Side-chain replacements in an antibody Fv against a DUF507 family protein

The target is a DUF507 family protein from Ignavibacteriota: MKLVFNLEDKVSILLGEKSVNSNVIKSLEEELEFNEELRNEYFVQKTIKSLLKKRLKISFSTDERRKELLKKIYLEKLSNK

The starting Fv, with heavy (HC) and light (LC) chains each numbered sequentially: VH: QVQLQESGAELVRPGASVKLSCKASGYTFTDYIINWVKQRPGQGLEWIGNIIFGNGNTNYNQKFKDKATLTVDKSSNTAYIQLSSPTSEDSAVYYCTRQGPVRFYWGQGTTLTVSA VL: DIQLTQSPALMSASPGEKVTMTCSASSSVDSVYWYQQKPRSSPKPWIYLTNRLESGVPARFSGSGSGTSYSLTISSMEAEDAATYYCQQVDGFYITFGGGTKLELK

Co-folded model of the target and the binder:
Amino acid sequence: MKLVFNLEDKVSILLGEKSVNSNVIKSLEEELEFNEELRNEYFVQKTIKSLLKKRLKISFSTDERRKELLKKIYLEKLSNK
Amino acid sequence: QVQLQESGAELVRPGASVKLSCKASGYTFTDYIINWVKQRPGQGLEWIGNIIFGNGNTNYNQKFKDKATLTVDKSSNTAYIQLSSPTSEDSAVYYCTRQGPVRFYWGQGTTLTVSA
Amino acid sequence: DIQLTQSPALMSASPGEKVTMTCSASSSVDSVYWYQQKPRSSPKPWIYLTNRLESGVPARFSGSGSGTSYSLTISSMEAEDAATYYCQQVDGFYITFGGGTKLELK
């Protein structure tokens, strides 16, 4: 039985959230170079993860900090275009 | 497999504008980023700036904003750095590096010598 | 701007010694990249995303860290490891390099 990774699984593997063989990780890193859909989703999820990590370190955030985080994610996606 | 080929070594007189090139080969998408890095003999690495191939937008280290101009030619997958009014302080190796999603790919470097 | 401070600037190690060098960021970053450079050579990508070794890098090398504190470790020094090591970070579109750690064979 052949396992096929969907988009969400590929991103989870690339982010280190699933334990897999290093050859699978390397293959997915190569796919990021030519698969625009995977690349965009990886960037979005990596950015969200990074911003949430900073938020948890600060402990509690206000609604204004949530808005600021969402604006930062949006602007970074636009700039990477 | 992505490769970066930089232009050959240059010897210029002070004040003579110079333009160095960095050609990407292999499969690449048009919205990738090319960074330029300077290293003087015996010194560390300095980031000069970058350019986004897809839209031509640039970001500069403020130290270099009046020295360097970054451009691209999308049809040839070539990035350029132009150095205005070179002085001996500009004598260095200039590297281009393609910023991938997870890692960086480096050119071999171009040595620029500005005669005294 | 995020500044990267590498420590020490210069160090020596005998063959077989454990080597650890650090890269401190002025504010939190997501990851760092490490480069090895030998005299008259271009920098070689060495470690990416904090702890992933580039192809061909010996297993005695490792990277670790998070937030503002990162390190490169050589579990057992070998003569060929003598080089200058640079750390690098990316913050949005802006890149900074550390000043380097020169590792010499004692």

All structures and binding effects here are computed, not measured.

The first variant combines HC I33Y, G100A, V102I and F104I. In CDR-H3, Val102 rests against target Glu29 and Tyr42 and Gly100 grazes target Glu33; the other two have no stable contact. Modelled with the target, the variant is seemingly a weaker binder, so the starting design remains the parent. No reliable pose emerges, possibly because the loop has little room for added bulk.

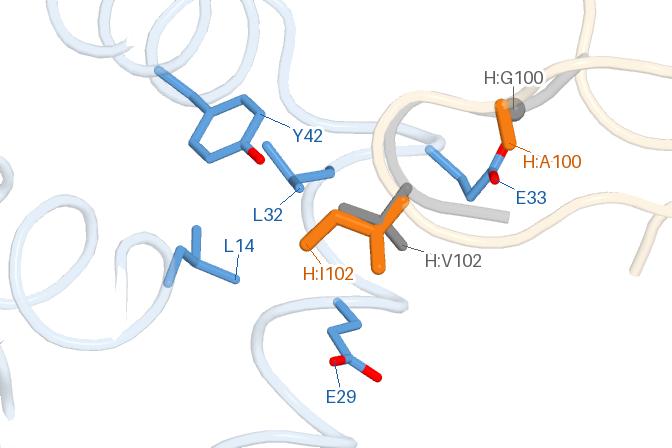
HC V102I and G100A near target Glu29, Glu33 and Tyr42, with old side chains gray, new ones orange and target residues blue. Each close-up shows one of several predicted models, with close polar atoms joined by dashes; the text goes by what most predictions agree on, which may be fewer bonds.

HC V102W comes with LC S28D, replacing the valine on target Glu29 and Tyr42 and a CDR-L1 serine that brushes target Lys54. The pair is predicted to underperform the parent by far. The Fv cannot be placed with confidence; an indole may be too large for the valine's site.

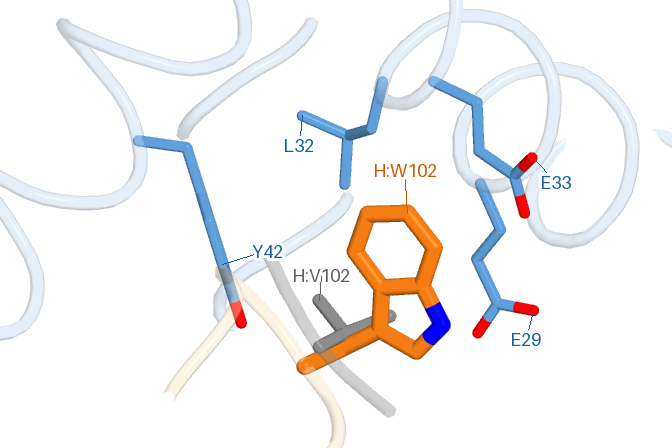
HC V102W near target Glu29, Leu32 and Tyr42.

HC Y27W and LC S31D alter a CDR-H1 tyrosine that grazes target Glu33 and a CDR-L1 serine without a steady partner. Once they are introduced, the Fv becomes a tighter binder in the model, and both are carried forward. HC Trp27 still only grazes target Glu33, whereas LC Asp31 forms a salt bridge with target Lys46, making that charge pair the likelier cause.

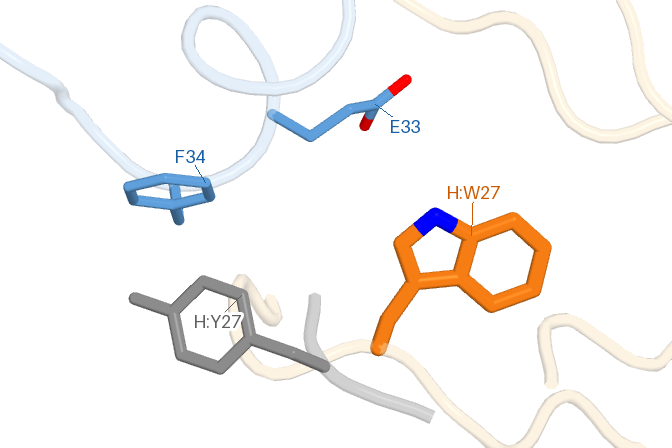
HC Y27W near target Glu33 and Phe34.

Next are HC T28K and D31H with LC D31P and G92Q. LC Asp31 pairs with target Lys46, HC Asp31 skims target Lys81, and the others are unengaged. Relative to the parent, the set weakens the predicted association. LC Gln92 just reaches target Lys77 and HC Tyr105 meets target Glu33, but the salt bridge disappears, as does the hydrogen bond from LC Asp30 to target Ser50. Proline removes the charge and may also distort CDR-L1.

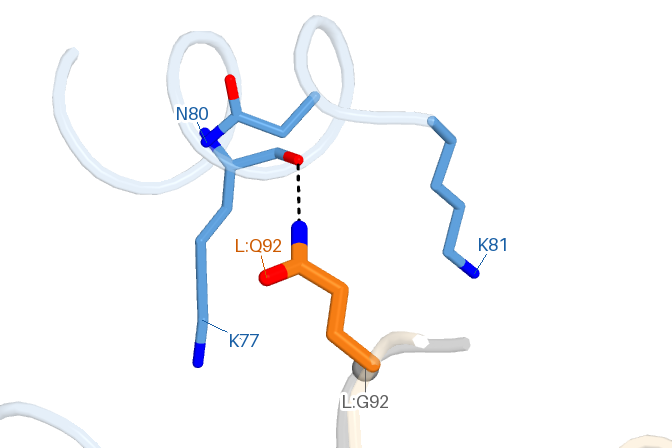
LC G92Q near target Lys77, Asn80 and Lys81.

HC D31I, Y32K and V102I accompany LC Y48I. The framework residue LC Tyr48 hydrogen-bonds to target Lys26 and Glu29 and, like HC Val102, lies against Glu29; HC Asp31 and Tyr32 make little or no contact. The change seems to hurt predicted binding badly. No trustworthy pose results, though isoleucine's lack of a hydrogen-bonding hydroxyl at LC 48 is a plausible contributor.

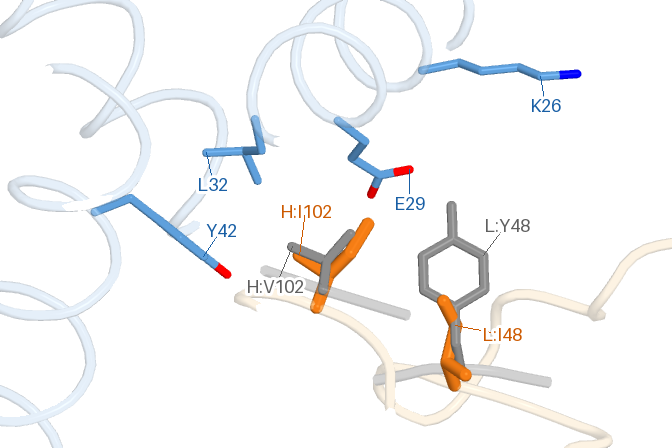
HC V102I and LC Y48I near target Lys26, Glu29 and Tyr42.

HC F29Y and LC D30H replace a CDR-H1 ring lying on target Arg39 and the aspartate bonded to target Ser50. In the modelled complex, this variant appears to be a weaker binder. HC Tyr29 keeps the packing, but LC His30 hardly reaches the serine, and LC Arg52 loses its hydrogen bond to the target Leu14 backbone. The lost polar contacts probably explain the decline.

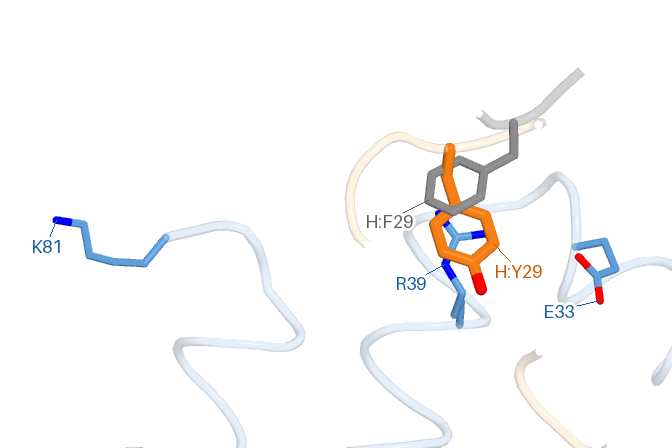
HC F29Y near target Glu33, Arg39 and Lys81.

HC W27Y, D31G and V102I are combined with LC G92F. Of the old residues, only HC Val102, on target Glu29 and Tyr42, makes substantial contact. This set underperforms the parent in the prediction. LC Phe92 packs against target Thr47, Leu51 and Tyr74, HC Ile102 adds target Leu32, and HC Gly31 and Tyr32 hydrogen-bond to target Arg39. However, the pose moves, separating LC Arg52 from target Leu14, LC Leu53 from target Lys26 and HC Pro101 from target Glu33. These losses may outweigh the gains.

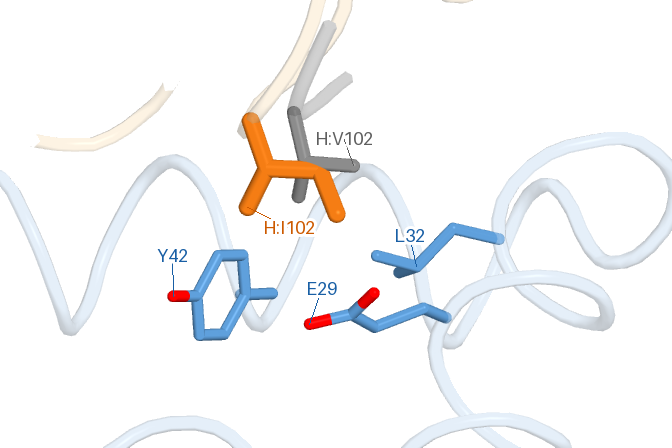
HC V102I near target Glu29, Leu32 and Tyr42.

HC F29W and LC Y48G change the phenylalanine on target Arg39 and the tyrosine bonded to target Lys26 and Glu29. With both in place, the Fv is expected to bind far more weakly. Its placement is uncertain, but glycine offers neither ring nor hydroxyl, which likely leaves target Glu29 poorly engaged.

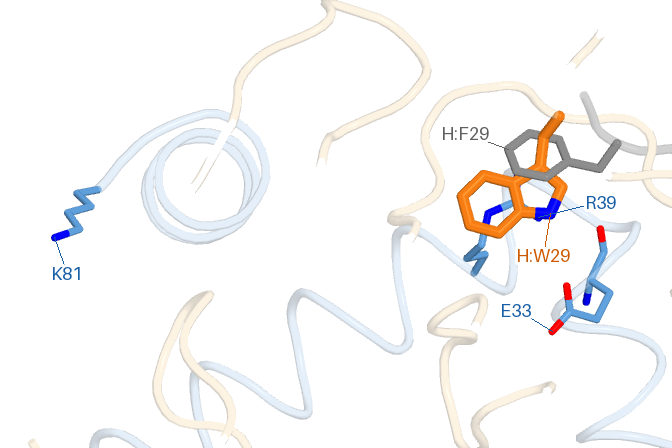
HC F29W near target Glu33, Arg39 and Lys81.

HC V102Y and LC F93Q replace the valine on target Glu29 and Tyr42 and a CDR-L3 ring on target Ser79. Compared with the parent, they greatly weaken the computed association. HC Tyr102 contacts target Glu29 and Leu32 but not Tyr42, and LC Gln93 lies against target Asn80. A large ring may fit HC 102 poorly, although the glutamine could share the blame.

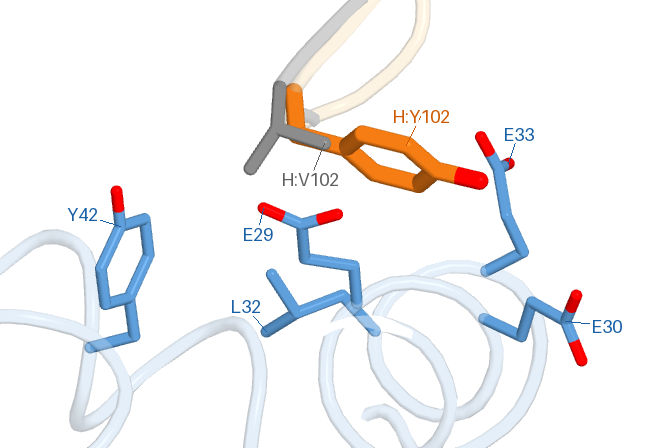
HC V102Y near target Glu29, Leu32 and Tyr42.

HC G100Y joins LC L49E, L53Q and F93L. HC Gly100 grazes target Glu33, LC Leu49 skims target Tyr42 and Lys46, the LC Leu53 backbone bonds to target Lys26, and LC Phe93 rests on target Ser79. In the model, the change seems to hurt severely. Without a dependable pose, contacts cannot identify the cause.

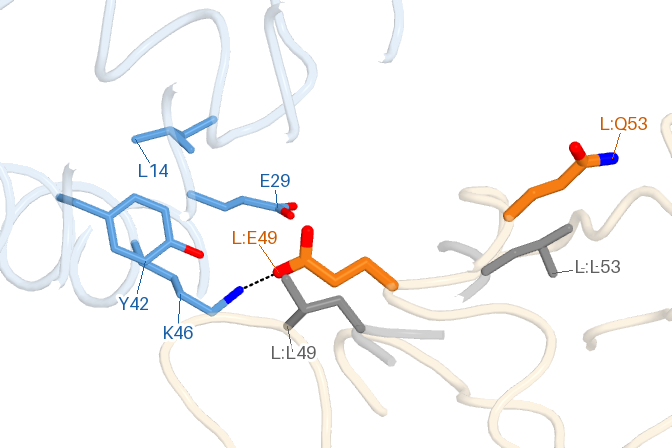
LC L49E and L53Q near target Leu14, Glu29, Tyr42 and Lys46.

HC P101L and LC D31W replace the CDR-H3 proline nestled against target Leu32, Glu33, Arg39 and Phe43, and the aspartate paired with target Lys46. The modelled variant is seemingly a much weaker binder. It finds no convincing pose, perhaps because a loop-stiffening ring and a salt bridge are removed together.

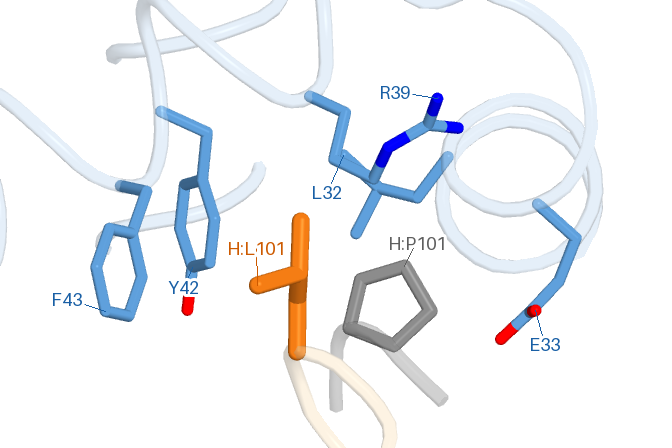
HC P101L near target Leu32, Glu33, Arg39 and Phe43.

HC Y32F, I33T, F53K and Q99E span all three HC loops, with only Ile33 making even light contact, at target Ser79. The set is predicted to outperform the parent and takes its place. None of the new side chains touches the target steadily, so direct contacts do not explain the gain.

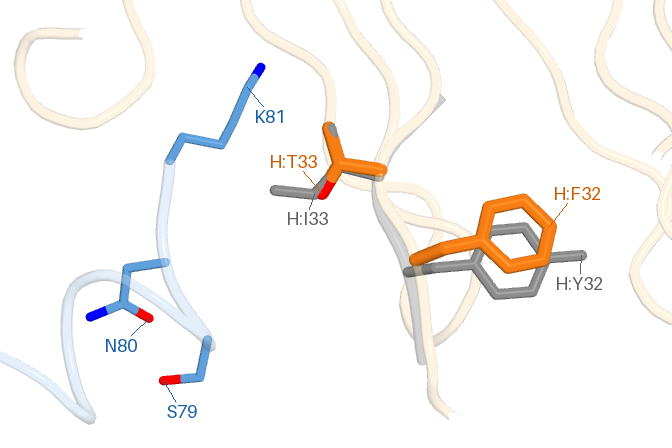
HC Y32F and I33T near target Ser79, Asn80 and Lys81.

HC N57Y and LC R52K alter a CDR-H2 asparagine brushing target Ser79 and the CDR-L2 arginine that holds target Glu29 and the Leu14 backbone. Once they are introduced, predicted binding is about the same, and the parent stays. LC Lys52 keeps the salt bridge without the backbone bond, LC Leu53 releases target Lys26, and HC Phe32 gains packing against target Glu33. Positive charge may be what matters most at LC 52.

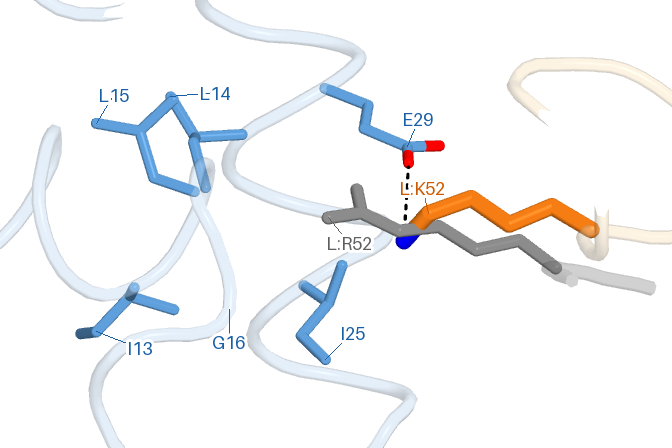
LC R52K near target Leu14, Ile25 and Glu29.

HC N59Y, G100P and P101I come with LC L49F. HC Pro101 sits against target Leu32, Glu33 and Phe43, while the others make glancing contacts. Relative to the parent, the set sharply weakens the modelled association. HC Ile101 packs more widely, HC Tyr59 bonds to target Glu76, and LC Phe49 presses on target Tyr42 and Lys46. Yet the Fv shifts and LC Asp31 loses its salt bridge, suggesting that the extra bulk displaces it.

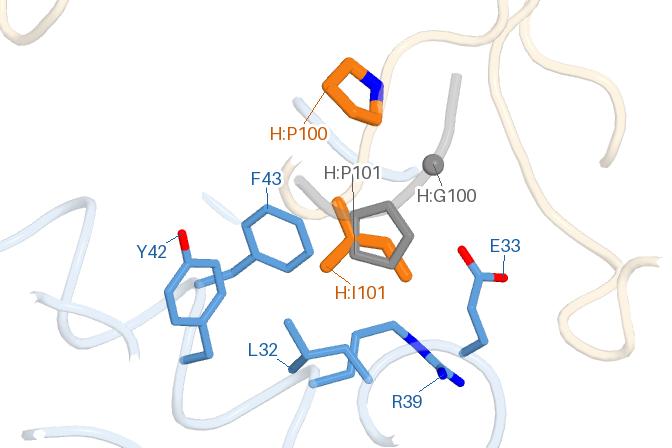
HC P101I and G100P near target Leu32, Glu33 and Phe43.

HC T30W is paired with LC L49F; the CDR-H1 threonine has no steady partner, and the leucine skims target Tyr42 and Lys46. The change seems to hurt computed binding greatly. HC Trp30 packs against target Arg39 and LC Phe49 against target Lys46, but again the pose moves and the LC Asp31 salt bridge breaks. The repetition suggests that the phenyl ring crowds that lysine.

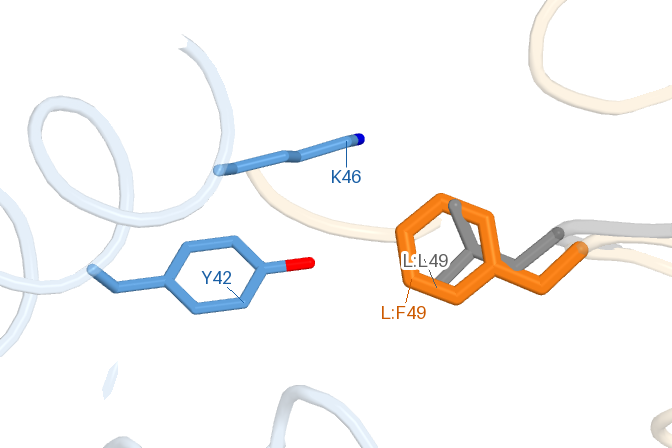
LC L49F near target Tyr42 and Lys46.

HC P101K and LC R52I replace the proline on target Leu32, Glu33 and Phe43 and the arginine holding target Leu14 and Glu29. Modelled in complex, the variant looks like a far weaker binder. No pose is reliable; plausibly, charge is added at a largely nonpolar patch and removed where it had a partner.

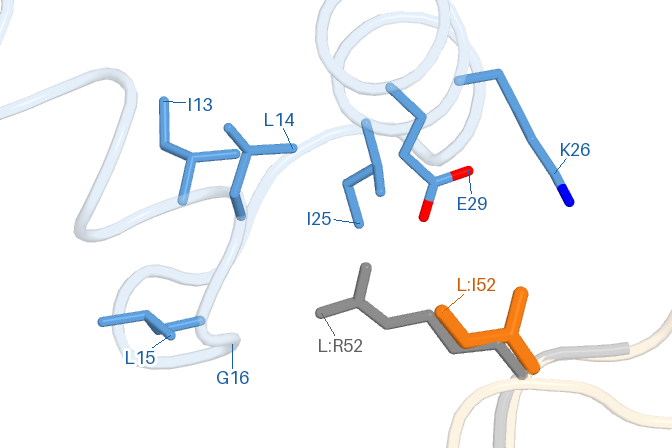
LC R52I, laid onto the parent's pose, near target Leu14, Ile25 and Glu29.

HC W27Y restores the original tyrosine at a position now without stable contact, and LC L53Y replaces a CDR-L2 leucine whose backbone bonds to target Lys26. The pair outperforms the parent in the prediction and is carried forward. LC Tyr53 keeps the same backbone bond and HC Tyr27 stays unengaged, so the contacts leave the improvement unexplained.

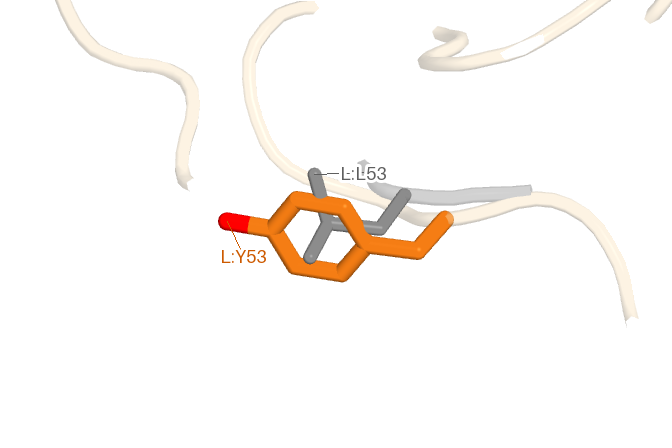
LC L53Y, with no target residue close enough to draw.

HC I52Y and G100R replace a CDR-H2 isoleucine brushing target Lys81 and the glycine grazing target Glu33. With these introduced, the Fv is predicted to become a much weaker binder. HC Tyr52 packs against the lysine, but HC Arg100 only skims target Glu33 and Phe43, the pose changes, and HC Phe32 leaves target Arg39. HC 100 may need glycine's small size or backbone freedom.

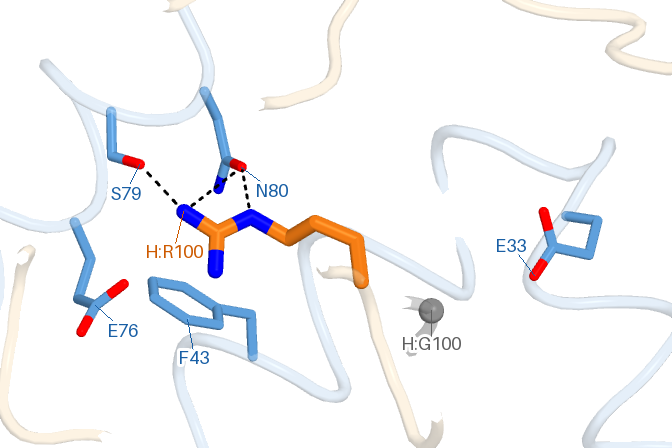
HC G100R near target Glu33, Phe43 and Glu76.

The best design carries HC Y32F, I33T, F53K and Q99E with LC S31D and L53Y. It is predicted to bind far better than the start, with moderate confidence in its interface: VH: QVQLQESGAELVRPGASVKLSCKASGYTFTDFTINWVKQRPGQGLEWIGNIIKGNGNTNYNQKFKDKATLTVDKSSNTAYIQLSSPTSEDSAVYYCTREGPVRFYWGQGTTLTVSA VL: DIQLTQSPALMSASPGEKVTMTCSASSSVDDVYWYQQKPRSSPKPWIYLTNRYESGVPARFSGSGSGTSYSLTISSMEAEDAATYYCQQVDGFYITFGGGTKLELK

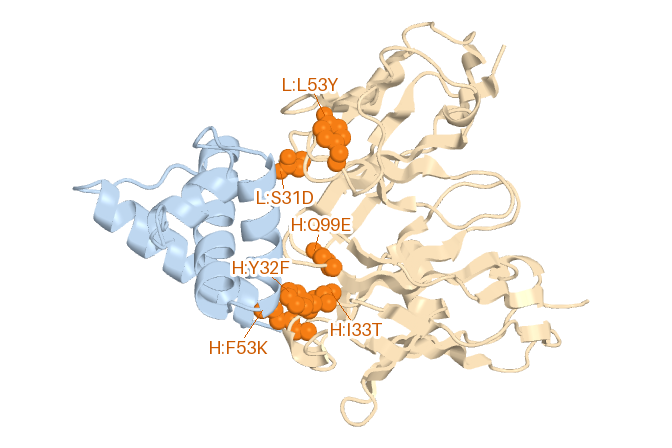
The final complex, with the target pale blue, the Fv pale orange and side chains that differ from the start as orange spheres.

The predictions favor a binder that surrounds target Glu29, using tyrosine at LC 48 for packing and hydrogen bonding, arginine or lysine at LC 52, and HC Arg103, which pairs with it despite lying near target Lys26. In CDR-H3 they favor Arg98 opposite target Glu33, followed by compact Gly100, Pro101 and Val102, the last two fitting against target Leu32, Arg39, Glu29 and Tyr42.

Aspartates suit the surrounding basic and polar residues. In the final model, HC Asp31 pairs with target Arg39, LC Asp91 with target Lys54, and LC Asp30 bonds to target Ser50, while HC Phe32 and LC Phe93 lie against target Arg39 and Lys81 respectively. Aspartate also appears favored at LC 31, although its bridge to target Lys46 is not among the final model's main contacts.

The predictions disfavor enlarging HC 100 to 102, placing phenylalanine at LC 49, or removing the LC 48 tyrosine or LC 52 charge, though each was tried only alongside other replacements. Against this target, extra packing that comes with a shifted pose consistently fares worse in the models.